This site asks a binder to cover exposed hydrophobic side chains on a set of β-strands while also accommodating the acidic, basic and backbone groups around them. The target is a Tat pathway signal sequence domain protein from Thiocapsa, and the binder is an antibody Fv. Every structure and binding effect here is computed, so experiments would have to confirm them.

Target sequence: MNHRNLMQALLLLSIGTFTGIGSAQEIKLELNKMEPQPETKACRAYLVFDNSAGPAIEALQLDLILFDQAGVIVRRLAVDTAPLRAAKTTVKLFDIPVLDCADIRRILINEVLECRDAEGPQTDCIERLTLSTRAETQLVK

Starting Fv: VH: QVQLVQSGAEVKKPGASVKVSCKAFGYTFTDSQLHWVRQAPGQGLEWVGWIMIPDGLRNYAQKFQGRVTMTRDTSISTAYMELSRLRSDDTAVYYCARLDPKKTAFDIWGQGTMVTVSS VL: DIQMTQSPSSVSASVGDRVTIACRASESIDKDLNWYQQRPGKAPQLLIYAADKLESGVPSRFSGSGSGTDFTLTINSLQPEDFATYYCQQYDSEPLTFGGGTKLEIK

H: and L: mark the binder's heavy and light chains, unprefixed residues belong to the target, and numbering is sequential along each chain. The reference is the best design so far.

At the start, CDR-H2 lies against Leu77, Val79, Phe94 and Pro97. H:Arg58 and H:Arg72 form salt bridges with Asp80, L:Asp32 with Lys41, and L:Glu94 with Arg75.

## Trial 1: H:Q33D

H:Q33D is predicted to hurt binding badly. H:Gln33, in CDR-H1, only grazes Pro97, yet the aspartate variant cannot be placed reliably on the target. So light a contact does not explain the loss, though a charge beside a nonpolar surface may be costly.

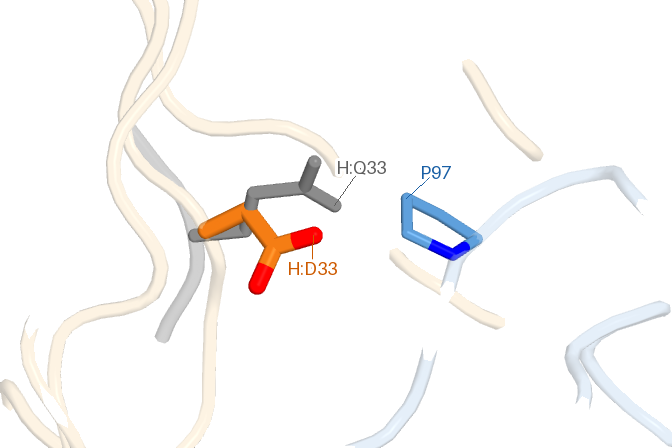
H:Q33D overlaid on the earlier pose near Pro97, with the old side chain gray, the new one orange and the target blue. The close-ups each come from a single predicted structure, whose polar contacts are dashed; the text counts only contacts that most of the models share.

## Trial 2: H:G56V

For H:G56V, the computed verdict is strongly detrimental. H:Gly56 brushes Ala78 and Asp80 from CDR-H2, and with valine no dependable binding mode emerges. The loop may need a backbone conformation that glycine adopts more easily than other residues.

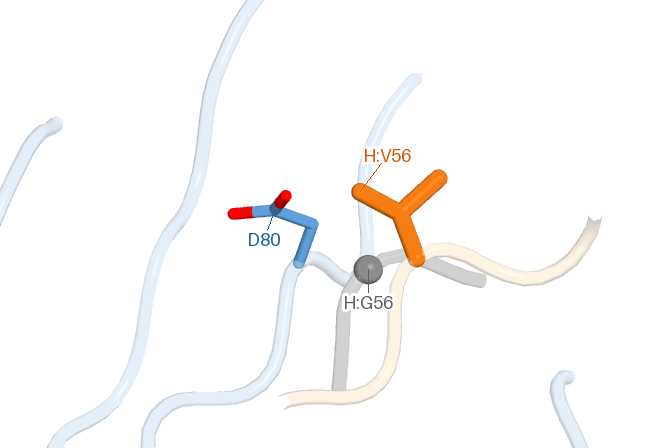
H:G56V beside Asp80.

## Trial 3: H:D55N and H:R58L

When H:D55N and H:R58L are introduced, the modelled complex is far weaker, and its geometry becomes uncertain. In the reference, H:Asp55 rests on Phe94, while H:Arg58 hydrogen-bonds to Gln61, pairs backbones with Ala78 and bridges to Asp80. Leucine cannot make arginine's polar side-chain contacts, a plausible cause, although neither mutation is tested alone.

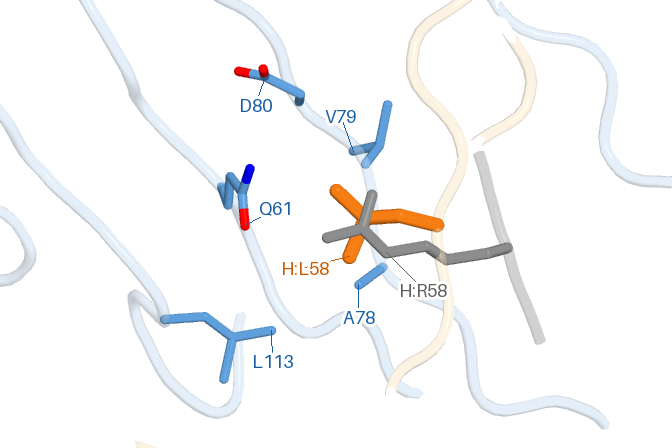
H:R58L among Gln61, Ala78, Val79, Asp80 and Leu113.

## Trial 4: H:D55W and H:L99N

The prediction places H:D55W with H:L99N about level with the reference, so neither is kept. Tryptophan retains Phe94, reaches Lys92 and shows a backbone hydrogen bond with Asp80, but H:Met52 loses Pro97, perhaps offsetting those gains. Neither H:Leu99 nor H:Asn99, in CDR-H3, holds a lasting target contact.

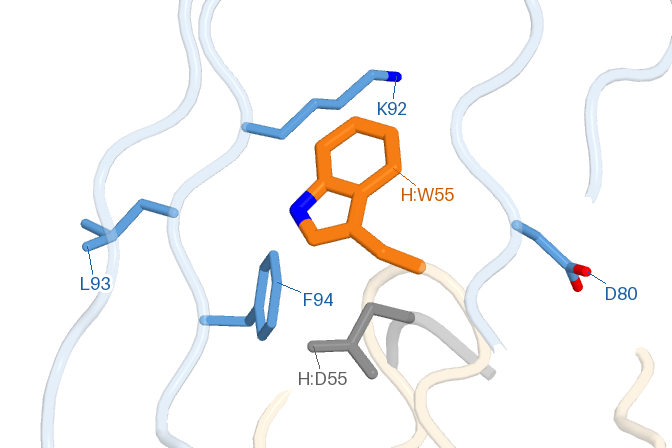
H:D55W with Asp80, Lys92, Leu93 and Phe94.

## Trial 5: L:D52S

With L:D52S, the Fv is expected to bind more avidly, and it becomes the reference. Neither aspartate nor serine at this CDR-L2 position steadily touches the target. Elsewhere, L:Asp32 gains packing against Lys41, and L:Tyr91 and L:Glu94 against Val98. The effect is presumably indirect, perhaps through altered charge or loop positioning.

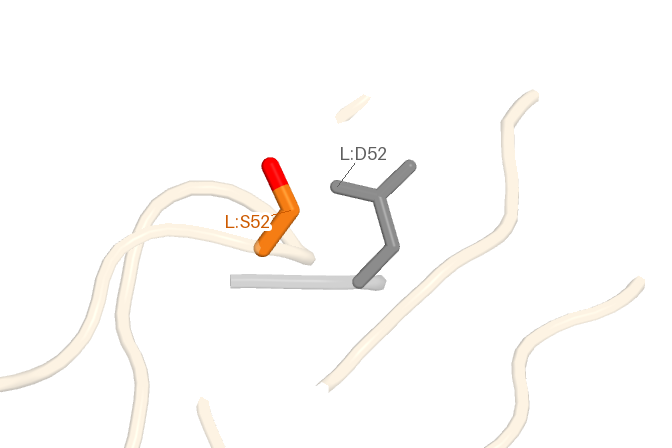
L:D52S, with no target residue near enough to draw.

## Trial 6: H:D55Y and H:T104L

H:D55Y and H:T104L together help predicted binding, and both carry forward. Tyrosine keeps the backbone bond to Asp80 that aspartate makes in this reference, and trades Phe94 for Lys92 and Leu93. In CDR-H3, leucine settles against Thr40 and Lys41, which threonine only skims; lysine's long aliphatic stem is a reasonable partner for it. L:Asp92 also gains a salt bridge to Lys41, while H:Pro101 loosens from Thr40.

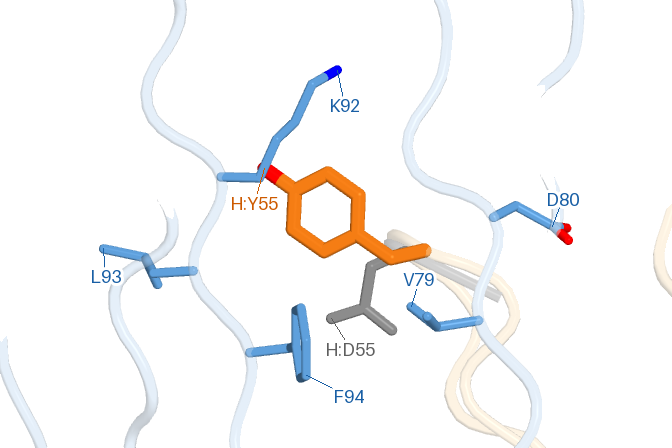
H:D55Y alongside Val79, Asp80, Lys92, Leu93 and Phe94.

## Trial 7: H:M52I and H:P101N

The computed verdict on H:M52I plus H:P101N is beneficial, making this the new reference. Isoleucine keeps methionine's contact with Pro97 but drops Asp95, and asparagine engages Thr40 more closely than proline. H:Tyr55 leaves Lys92 and Leu93 to hydrogen-bond with the Asp95 backbone, and H:Leu57 shifts from Phe94 to Ile96. CDR-H2 may be seating better, but this trial cannot divide the credit.

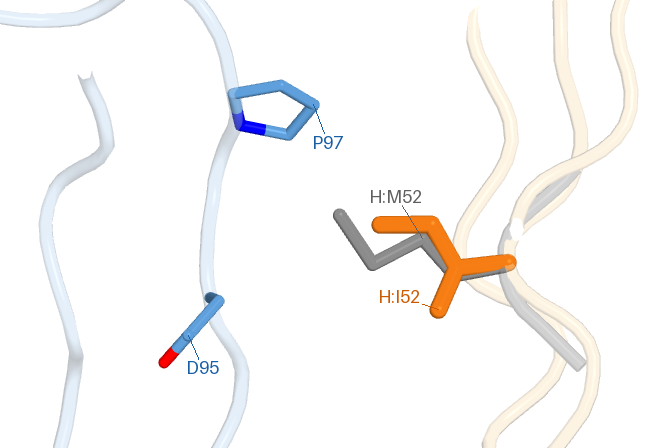
H:M52I next to Asp95 and Pro97.

## Trial 8: H:L57Q

When H:L57Q is introduced, the predicted complex is much weaker. Leucine covers Leu77, Val79 and Ile96, whereas glutamine reaches Val79 and Phe94. H:Trp50 also loses Leu77, and H:Tyr55 its bond to Asp95. A polar amide probably suits this hydrophobic patch poorly.

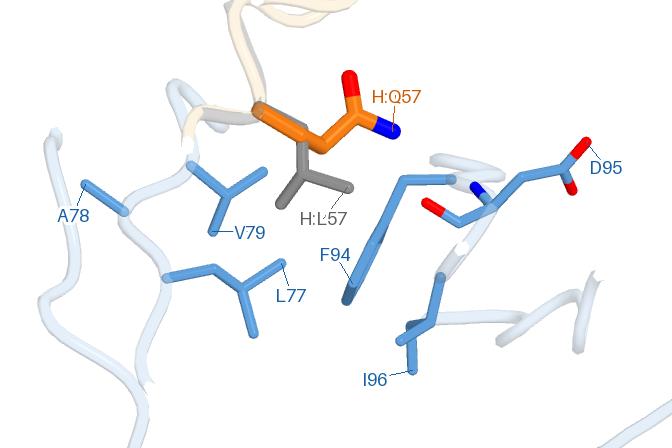
H:L57Q facing Leu77, Val79, Phe94 and Ile96.

## Trial 9: H:L57R and L:E94D

Modelling puts H:L57R with L:E94D far below the reference, with no trustworthy placement on the target. Arginine brings charge to leucine's hydrophobic patch, while aspartate shortens the CDR-L3 side chain that reaches Arg75 and Val98. Trial 8 makes arginine the likelier culprit, without proving it.

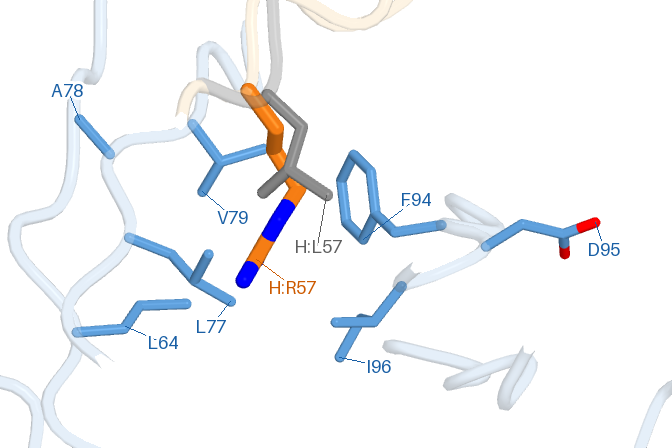
H:L57R overlaid on the earlier pose, near Leu64, Leu77, Val79, Phe94 and Ile96.

## Trial 10: H:G56R and H:L104Q

With H:G56R and H:L104Q, the Fv is expected to bind far less avidly. Arginine contacts Gln61 and forms salt bridges with Asp80 and Glu114, but framework H:Arg72 loses its own bridge to Asp80, and L:Tyr91 loses Val98. Glutamine replaces leucine's packing on Thr40 and Lys41 with a hydrogen bond to the Thr40 backbone. The new polar contacts apparently fail to repay what is displaced.

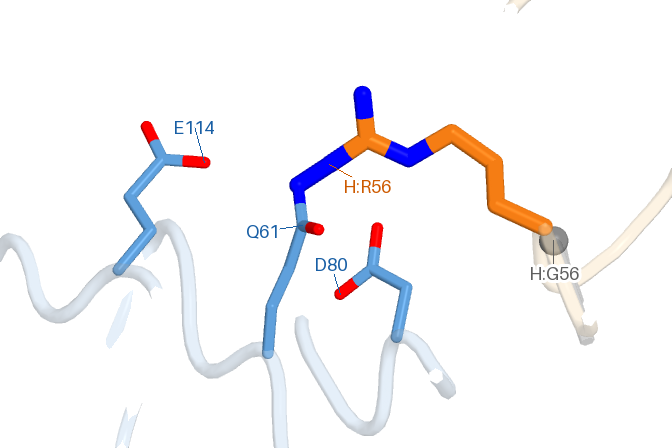
H:G56R with Gln61, Asp80 and Glu114.

## Trial 11: H:G56Y and L:Y91D

H:G56Y combined with L:Y91D hurts predicted binding. The new tyrosine lies against Gln61 and Asp80, while H:Arg58 loses its salt bridge, H:Tyr55 its Asp95 bond and H:Leu57 its Ile96 contact. In CDR-L3, a ring touching Lys41 and Val98 gives way to an aspartate that scarcely reaches Val98. Either mutation could be responsible.

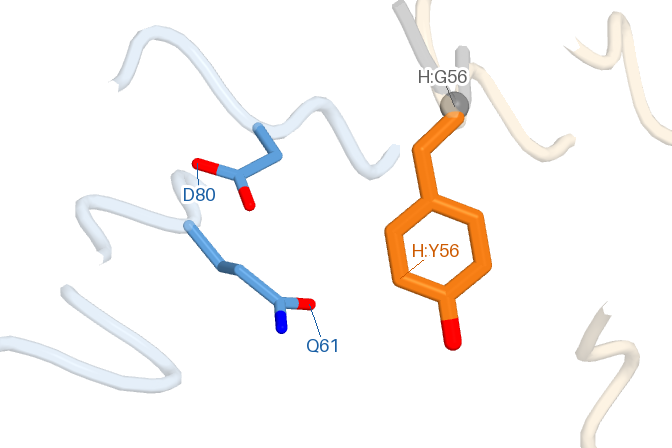
H:G56Y beside Gln61 and Asp80.

## Trial 12: L:E94A

For L:E94A, the computed verdict is essentially inconsequential, and the reference stands. Alanine gives up the Arg75 salt bridge and most contact with Arg75 and Val98. H:Trp50 trades Leu77 for Val98, and H:Asn59 gains a hydrogen bond to the Arg76 backbone. These may compensate, or the bridge may be worth little once the cost of stripping water from its charges is paid.

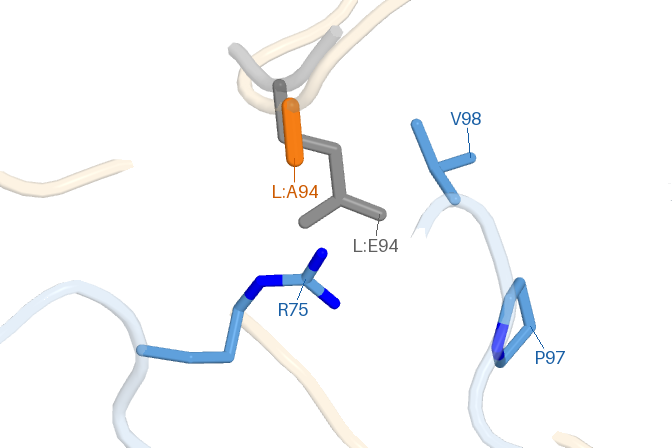
L:E94A near Arg75, Pro97 and Val98.

## Trial 13: H:Y55D and H:N101P

When H:Y55D and H:N101P restore two starting residues, the modelled complex is about as tight, and the reference stays. Aspartate keeps the Asp80 backbone bond and Phe94 contact but lacks the Asp95 bond; proline only brushes Glu39 and Thr40. Unless the reversions cancel, this suggests that H:Leu104 and H:Ile52 supply most of the gains in trials 6 and 7.

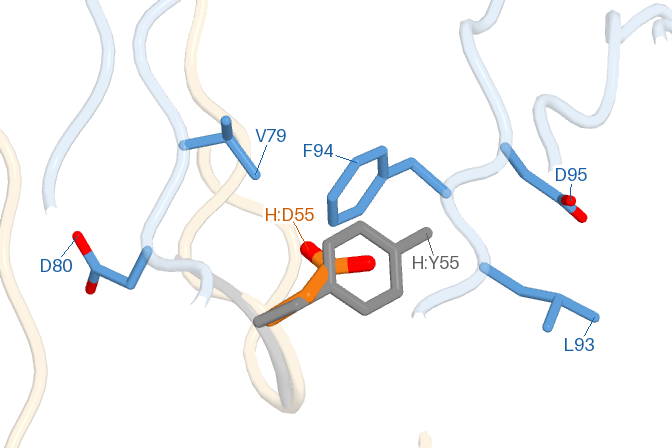
H:Y55D among Val79, Asp80, Leu93, Phe94 and Asp95.

## Trial 14: H:L57V

The prediction places H:L57V below the reference. Valine still meets Leu77 and Val79, but contacts Phe94 instead of Ile96. H:Tyr55 moves from Phe94 and Asp95 to Lys92 and Leu93. The penalty is smaller than glutamine's, suggesting that both hydrophobicity and leucine's reach matter.

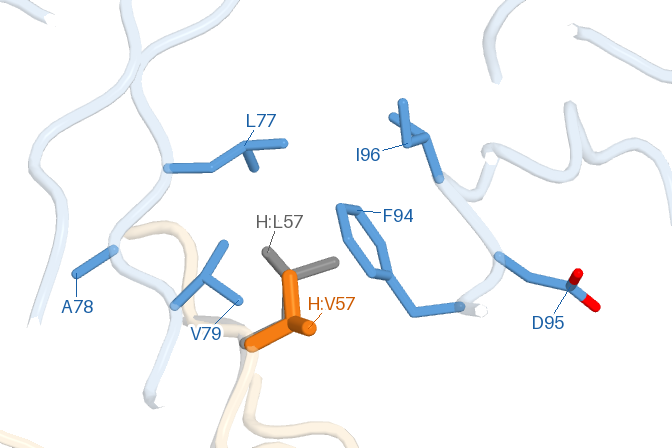
H:L57V facing Leu77, Val79, Phe94 and Ile96.

## Trial 15: H:I52Y and L:Y91F

With H:I52Y and L:Y91F, the Fv is expected to bind much less avidly, and no convincing complex emerges. The reference has H:Ile52 on Pro97 and L:Tyr91 on Lys41 and Val98. A bulky ring might crowd Pro97, or the light-chain hydroxyl might matter; the contacts cannot settle which.

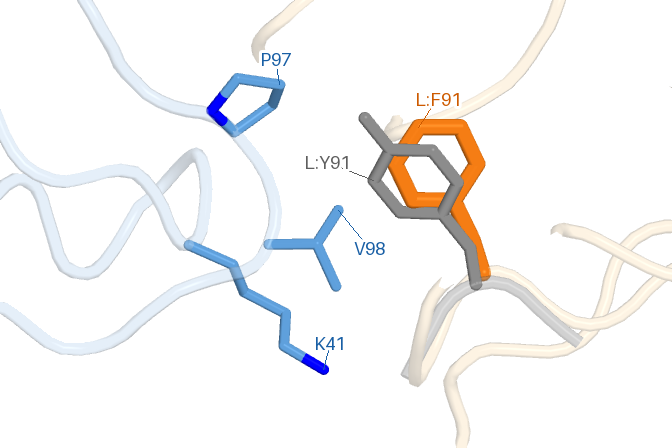
L:Y91F with Lys41, Pro97 and Val98.

## Trial 16: H:Q33D and H:Y55Q

H:Q33D with H:Y55Q is predicted to hurt binding. H:Asp33 loses the faint Pro97 contact. H:Gln55 keeps Asp80 and Phe94, but leans on Leu93 and bonds to its backbone instead of Asp95's, while H:Leu57 swaps Ile96 for Phe94. Trial 1 casts suspicion on the aspartate, although the loss is milder here.

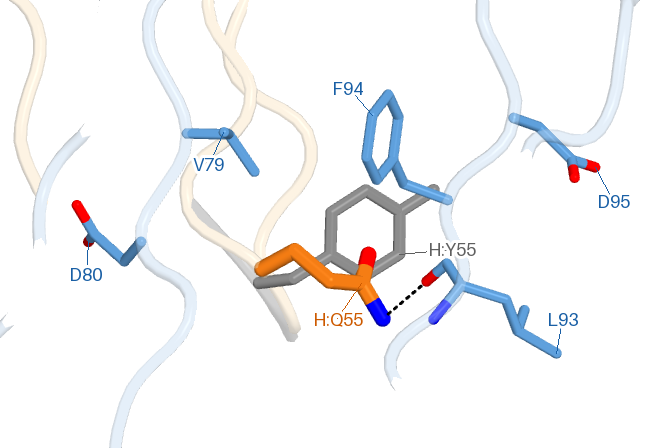
H:Y55Q alongside Val79, Asp80, Leu93, Phe94 and Asp95.

## The resulting design

The best design is the trial 7 reference, carrying H:M52I, H:D55Y, H:P101N, H:T104L and L:D52S. It is predicted to bind far better than the start, with a confidently modelled interface.

Final Fv: VH: QVQLVQSGAEVKKPGASVKVSCKAFGYTFTDSQLHWVRQAPGQGLEWVGWIIIPYGLRNYAQKFQGRVTMTRDTSISTAYMELSRLRSDDTAVYYCARLDNKKLAFDIWGQGTMVTVSS VL: DIQMTQSPSSVSASVGDRVTIACRASESIDKDLNWYQQRPGKAPQLLIYAASKLESGVPSRFSGSGSGTDFTLTINSLQPEDFATYYCQQYDSEPLTFGGGTKLEIK

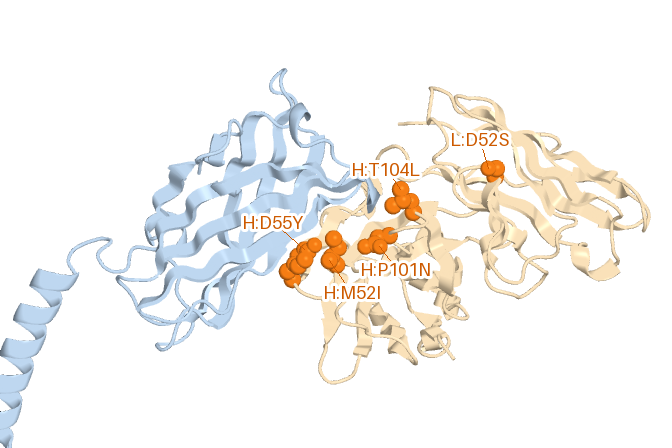
The final complex, with the target pale blue, the binder pale orange and side chains that differ from the start as orange spheres.

The predictions favor a hydrophobic CDR-H2 center: H:Leu57 on Leu77, Val79 and Ile96, with H:Trp50 and a compact H:Ile52 on Pro97. Beside it, they favor keeping H:Gly56, the backbone bonds to Ala78 and Asp80, and H:Arg58 and H:Arg72 opposite Asp80. Around Lys41, the preferred arrangement combines packing from H:Leu104 and L:Tyr91 with the acids L:Asp32 and L:Asp92, and L:Ser52 appears to help indirectly.

H:Tyr55, H:Asn101 and L:Glu94 look more negotiable. The predictions argue against a polar or shorter replacement for H:Leu57, a larger residue in place of H:Gly56, aspartate in place of H:Gln33, and new contacts that displace the existing salt bridges to Asp80.